How can a binder grip a helical face where greasy and aromatic side chains lie among charged ones? It must cover the nonpolar surface without stripping water from charges that it cannot pair. The target here is a four helix bundle protein from the Microgenomates group.

Target: MQKLVSGYRNLIVWKEAKKLTVLVYELTEKFPRSEDFALKGQMRRAAVSIMSQMAEGWLRRSSKDKLRYLEIAEGSLLELESQGEVAREVKYWNENDYLRFDSQRAKVGYLLFRYKSKIGR

Starting minibinder: MEEEIEEEMFRELRELGDKALDDEEAAEKLKELAKKVAKRLAKKAGMTAVEYIAYLYKNGVDSDELRALAYFKRELKEELEEEE

Computed backbone of the complex, before any changes:
Amino acid sequence: MQKLVSGYRNLIVWKEAKKLTVLVYELTEKFPRSEDFALKGQMRRAAVSIMSQMAEGWLRRSSKDKLRYLEIAEGSLLELESQGEVAREVKYWNENDYLRFDSQRAKVGYLLFRYKSKIGR
Amino acid sequence: MEEEIEEEMFRELRELGDKALDDEEAAEKLKELAKKVAKRLAKKAGMTAVEYIAYLYKNGVDSDELRALAYFKRELKEELEEEE
Repeated sequence: MQKLVSGYRNLIVWKEAKKLTVLVYELTEKFPRSEDFALKGQMRRAAVSIMSQMAEGWLRRSSKDKLRYLEIAEGSLLELESQGEVAREVKYWNENDYLRFDSQRAKVGYLLFRYKSKIGR
Repeated sequence: MEEEIEEEMFRELRELGDKALDDEEAAEKLKELAKKVAKRLAKKAGMTAVEYIAYLYKNGVDSDELRALAYFKRELKEELEEEE
């Protein structure tokens, strides 16, 4: 694969994180307006952060620096996971909404884990 | 003999997981292999595949082999329920 400045866009983990972000925007649209700058805003920010941190890490030359950014992305993913459980518990999401969210989150989690493992080798 | 088969399946899961980083066909193959692994492990545990996936979800997993099952948890649940 060619190592372009924007080459992170070819990473499947980045593509799946983009799908997760779009899904989060879709699934949080129905949240009450009182959540615009609370849970809704927080979840959307966390999702975007996953993508941003992967793009930032792509530009780093050392594996140690790359891993640092990927760990931040993983932290944002864990934050998003907790927030999705809240959305379910307060009944903003029915079971199908939660399963859609959690399945996509898990895909990103697995691929991010594989990516970190590959970099750390 | 049975452990050798499982080791090969687990090795293939790891290899497909690495390839799935930049190969969508590999990601699709990973899903099919994860389904086979789920069925095998569920049989050993005395569970249906659906029950086994629910067990993994509830208890959290921390291995390459079992993380792949989490990657496809919704898809596997839907597909396995249709088969059962």

All structures and outcomes are computed predictions, not measurements. Each trial mutates the binder and is compared with the baseline, the best design so far.

Problem 1. What follows from E to V at position 24, L to I at position 30 and R to M at position 67? The originals touch target I12, Y110 and F113, respectively, and binder E24 also pairs with target K15.

Solution. Predicted affinity rises sharply, and all three are kept. The packing partners persist, the salt bridge disappears, and binder L21 loses a backbone hydrogen bond to target I12. Binder Y71 and F72 gain target F113 and A106, suggesting better nonpolar coverage.

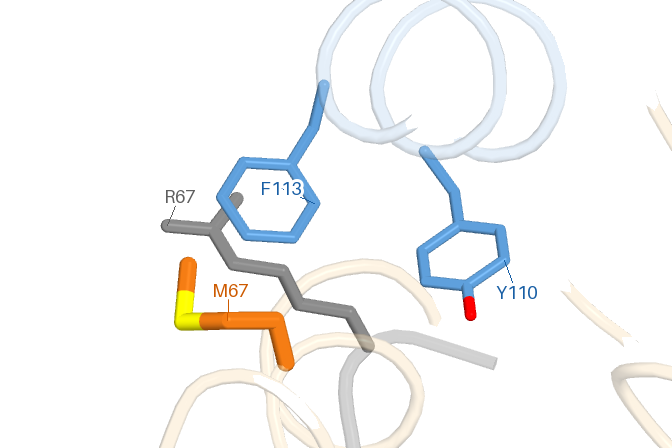
R to M at position 67 beside target Y110 and F113, with the old side chain gray, the new orange and target residues blue. Dashes in these pictures mark polar contacts in a single prediction; only those that persist from model to model count as bonds in the text.

Problem 2. Binder R14 makes a backbone hydrogen bond to target R114, while binder I30 and A68 touch target Y110. What about R to K at position 14, I to L at position 30 and A to I at position 68?

Solution. The set is predicted to impair binding severely and is dropped. No reliable placement emerges; crowding around target Y110 is one possible cause.

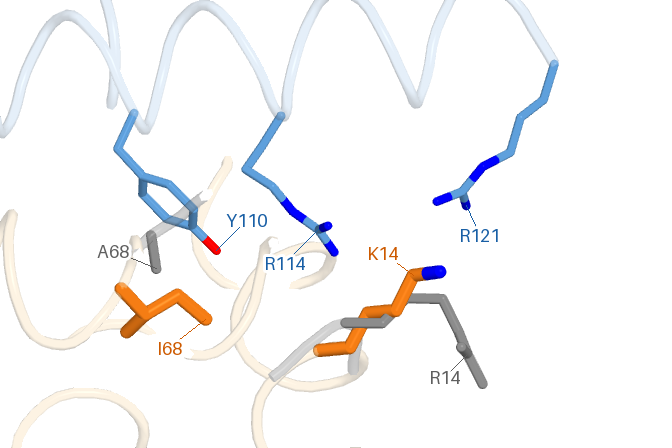
R to K at position 14 and A to I at position 68, with target Y110, R114 and R121.

Problem 3. How do R to D at position 14 and M to E at position 67 fare, where the originals contact target R114 and F113?

Solution. They are predicted to be neutral, so the baseline stays. Aspartate adds a salt bridge to target R114, and glutamate still touches F113. Placing charge against that ring may cancel the gain.

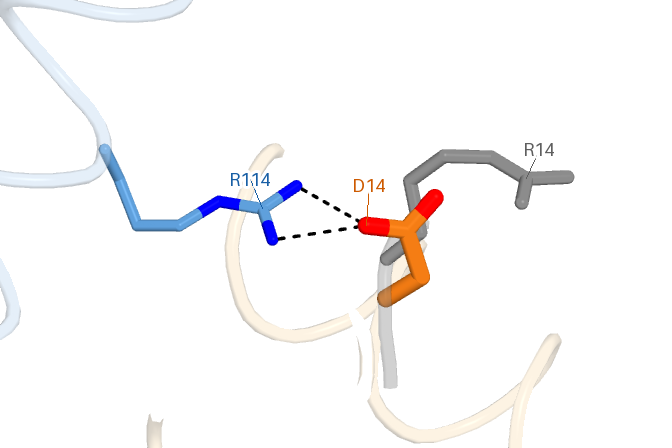
R to D at position 14, with target R114.

Problem 4. Binder A20 grazes target I12 and L111, and binder L21 rests on target R114, Y115 and K118. Binder R74 engages target E85, Y98 and D102, near R88. What about A to G at position 20, L to M at position 21 and R to E at position 74?

Solution. Predicted affinity falls steeply, and none is kept. The binder's placement becomes uncertain. Glycine may loosen its helix, and glutamate may repel the target's acids.

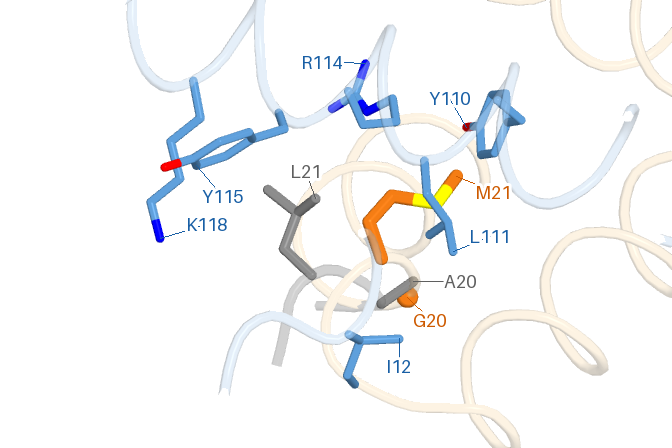
L to M at position 21 and A to G at position 20, overlaid on the baseline pose, with target I12, L111, R114, Y115 and K118.

Problem 5. Binder E75 touches and hydrogen-bonds to target S103. What does E to Q at position 75 do?

Solution. It is predicted to improve binding and joins the baseline. Glutamine stays against target S103 and hydrogen-bonds to D102, including its backbone. The likely advantage is that an amide donates hydrogen bonds, which a carboxylate cannot.

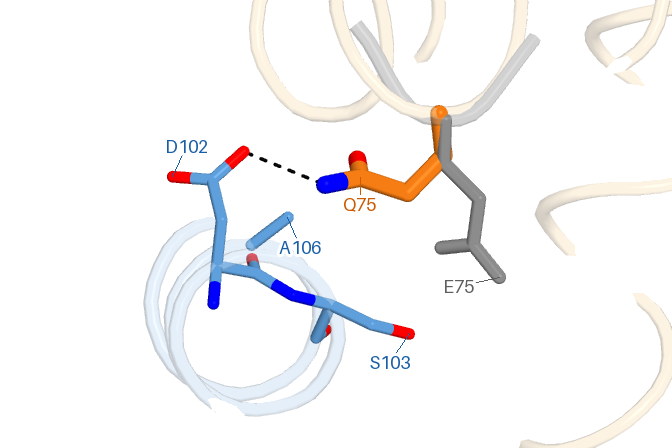
E to Q at position 75, with target D102, S103 and A106.

Problem 6. What follows from D to F at position 22, M to F at position 67 and Y to D at position 71? Aspartate pairs with target K118, methionine touches F113, and tyrosine covers G109, Y110 and F113.

Solution. The combination is predicted to destabilize the complex greatly and is discarded. Its contacts are uncertain, but replacing a ring with a charge on nonpolar surface is plausibly costly.

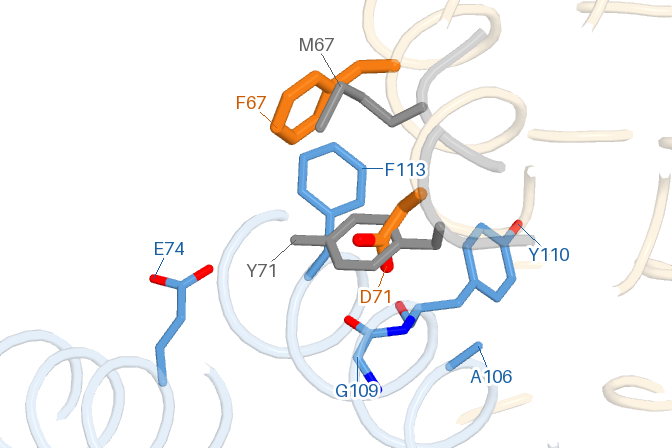
Y to D at position 71 and M to F at position 67, with target G109, Y110 and F113.

Problem 7. What about A to K at position 20, beside target I12 and L111, with Y to W at position 71, over target G109, Y110 and F113?

Solution. This variant is predicted to bind far more weakly and is set aside. It lacks a dependable pose; either larger side chain might not fit.

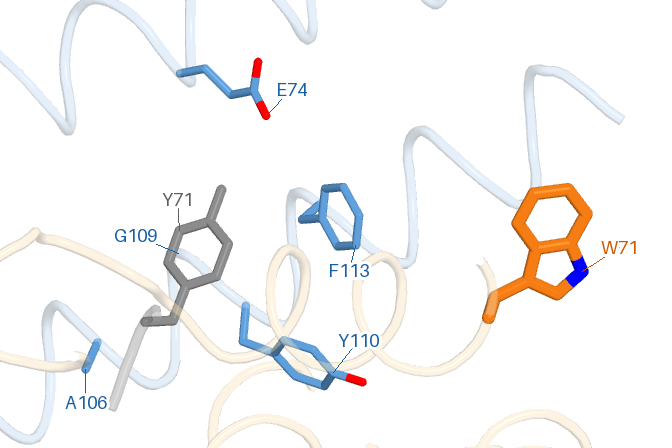
Y to W at position 71, overlaid on the baseline pose, with target G109, Y110 and F113.

Problem 8. Binder F72 meets target A106, K107 and Y110, and binder Q75 meets target D102 and S103. How do F to L at position 72 and Q to N at position 75 fare?

Solution. The pair is predicted to be strongly deleterious and is rejected. The arrangement is unresolved, perhaps because the smaller side chains cannot reach their partners.

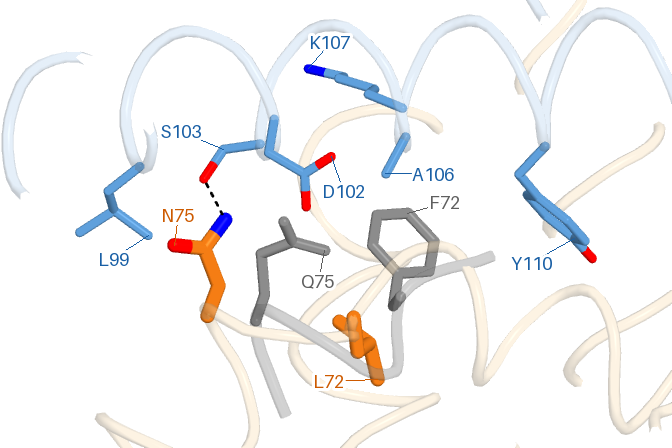
Q to N at position 75 and F to L at position 72, with target D102, S103, A106 and Y110.

Problem 9. Binder I30 leans on target Y110. What does I to L at position 30 do alone?

Solution. Predicted affinity falls sharply, so isoleucine stays. Leucine touches target Y110 and L111, and binder V24 gains contact with target I12, so contacts do not explain the loss. This mutation may also account for trial 2.

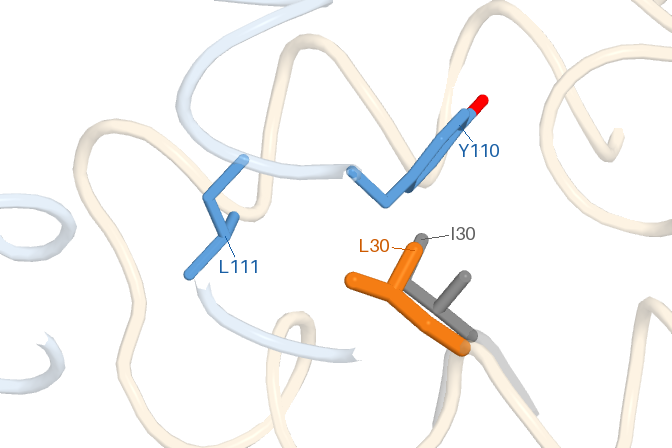
I to L at position 30, with target Y110 and L111.

Problem 10. What follows from D to Y at position 22, D to E at position 23 and M to Y at position 67? The originals respectively pair with target K118, graze I12 and touch F113.

Solution. They are predicted to impair binding greatly and are dropped. Binder Y22 meets target L11, the other two keep their partners, and binder L21 regains its backbone bond. The lost salt bridge or added bulk may be responsible.

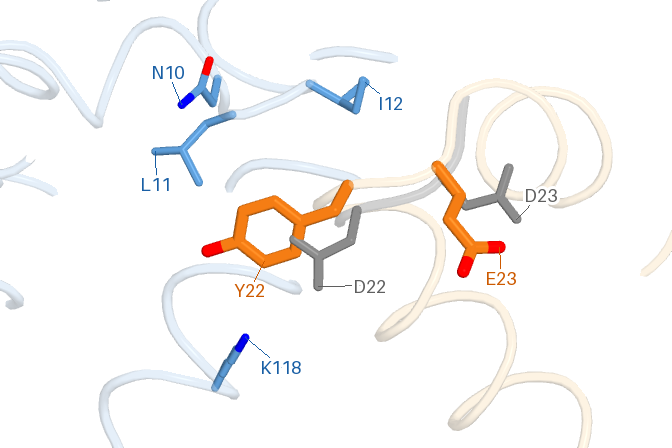
D to Y at position 22 and D to E at position 23, with target L11, I12 and K118.

Problem 11. Binder R14 hydrogen-bonds to target R114, and binder E78 lies near target E95. What about R to D at position 14 with E to R at position 78?

Solution. Together they are predicted to stabilize the complex, and both carry forward. Aspartate adds a salt bridge to target R114 and arginine lies against L99, although binder R74 loses packing with target Y98. Relieving like-charge pairings probably helps, but neither mutation is isolated.

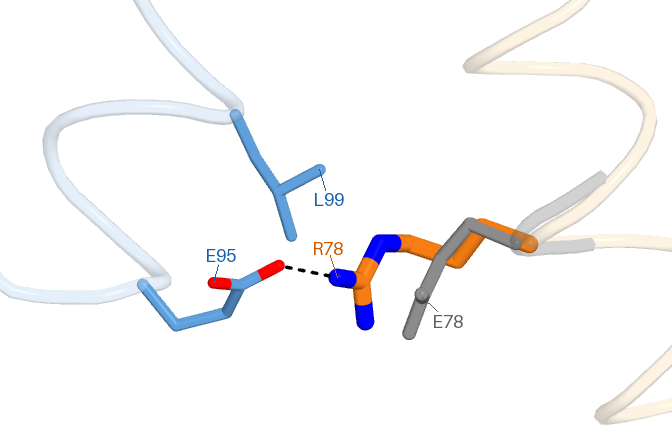
E to R at position 78, with target E95 and L99.

Problem 12. How do D to E at position 14, I to L at position 30 and R to E at position 78 fare, replacing partners of target R114, Y110 and L99?

Solution. The variant is predicted to bind much more weakly, leaving the baseline unchanged. It cannot be placed reliably. Leucine alone could explain this, and renewed repulsion from target E95 may contribute.

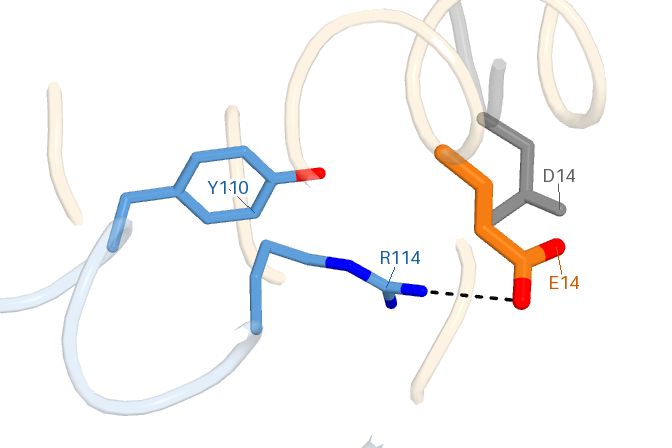
D to E at position 14, with target Y110 and R114.

Problem 13. What about L to Q at position 21, V to M at position 24 and R to K at position 78? Leucine contacts target R114, Y115 and K118, valine brushes I12, and arginine touches L99.

Solution. Predicted affinity falls markedly, and none is retained. Methionine meets target I12 and E16, and lysine keeps L99. Glutamine bonds to the target's L111 backbone but loses K118, and burying its amide may be costly.

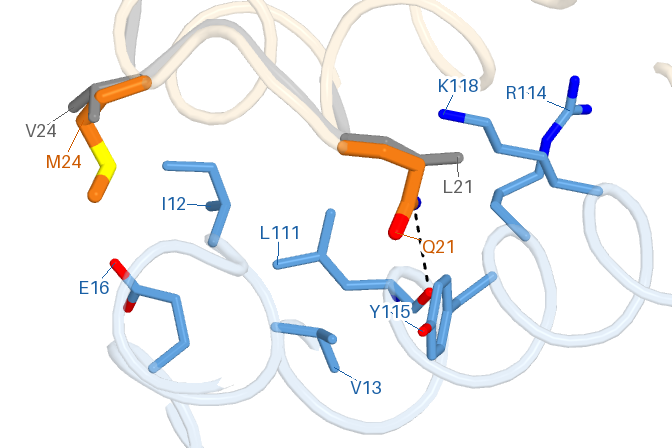
L to Q at position 21 and V to M at position 24, with target I12, E16, L111, Y115 and K118.

Problem 14. What follows from D to E at position 22, A to I at position 27 and A to K at position 54? The first pairs with target K118, the second skims I12 and L111, and the third has no consistent partner.

Solution. This design is predicted to bind more tightly and becomes the baseline. Isoleucine reaches target K107, Y110 and L111, and binder V24 gains target E16, while lysine remains unengaged. The added packing plausibly outweighs salt bridges lost at binder positions 22 and 28; the latter also escapes repulsion from target E16.

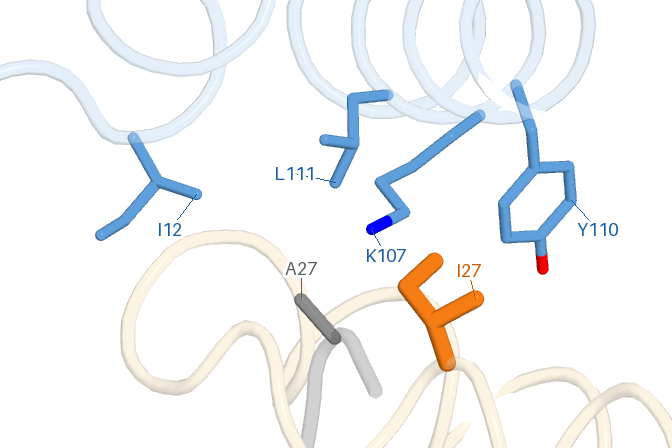
A to I at position 27, with target K107, Y110 and L111.

Problem 15. How do K to E at position 29 and K to R at position 73 fare, when neither lysine regularly contacts the target?

Solution. Predicted affinity is essentially unchanged, and neither is adopted. Arginine pairs with target E81, perhaps too exposed to water to matter.

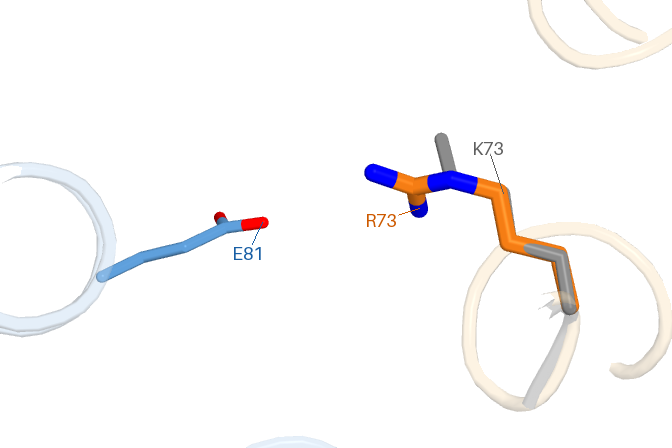
K to R at position 73, with target E81.

Problem 16. What about D to E at position 14, K to R at position 31 and F to Y at position 72? Aspartate pairs with target R114, lysine grazes S103, and phenylalanine covers A106, K107 and Y110.

Solution. The set is predicted to be highly deleterious and is discarded. Glutamate keeps the salt bridge, arginine has no steady partner, and tyrosine loses target K107. Binder V24 and I27 lose target E16 and Y110, suggesting disturbed packing.

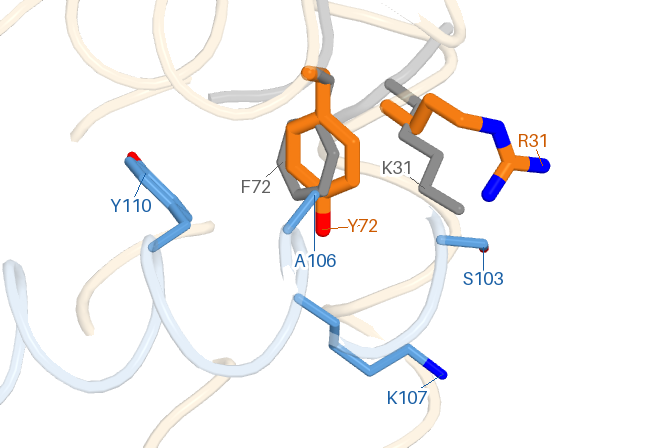
F to Y at position 72 and K to R at position 31, with target S103, A106, K107 and Y110.

Problem 17. What follows from D to R at position 14, I to M at position 30 and D to V at position 64, replacing partners of target R114, Y110 and F113?

Solution. They are predicted to destabilize the complex substantially and are rejected. Methionine keeps target Y110 and valine touches F113 and R114, but position 14 loses its salt bridge, and binder I27 and A68 leave target Y110. Both charge and packing may suffer.

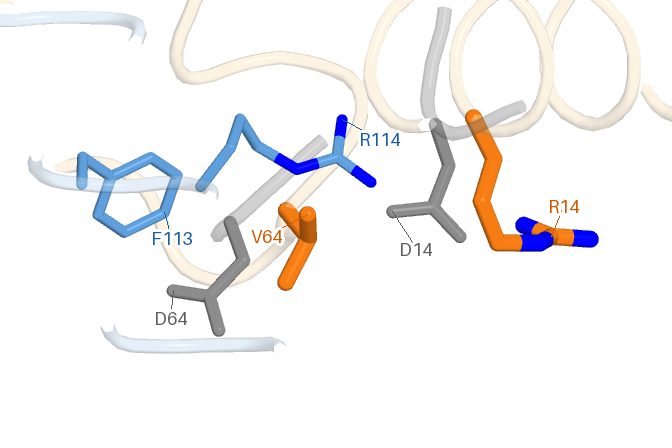
D to V at position 64 and D to R at position 14, with target F113 and R114.

The best design comes from trial 14 and is predicted to bind far more tightly than the start: MEEEIEEEMFRELDELGDKALEDVEAIEKIKELAKKVAKRLAKKAGMTAVEYIKYLYKNGVDSDELMALAYFKRQLKRELEEEE

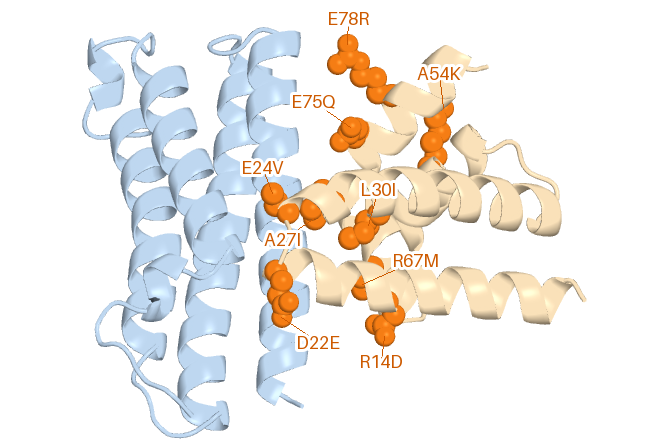
The final complex, target pale blue and binder pale orange, with side chains that differ from the start as orange spheres.

The predictions favor a closely fitted nonpolar cover for target Y110 and F113, built from binder I27, I30, M67, A68, Y71 and F72. Beside it, binder L21 lies against target Y115, and binder V24 against target I12. Shape matters at position 30, where even leucine is strongly disfavored.

Around this core, they favor complementary polar groups: binder D14 and D18 facing target R114, the amide of binder Q75 and the charge of R74 near target D102, and binder R78 along target L99. Only positions 30 and 75 are tested singly, so the other preferences are inferences. The predictions argue against facing like charges, putting polar groups on the nonpolar patch, and resizing side chains that already fit.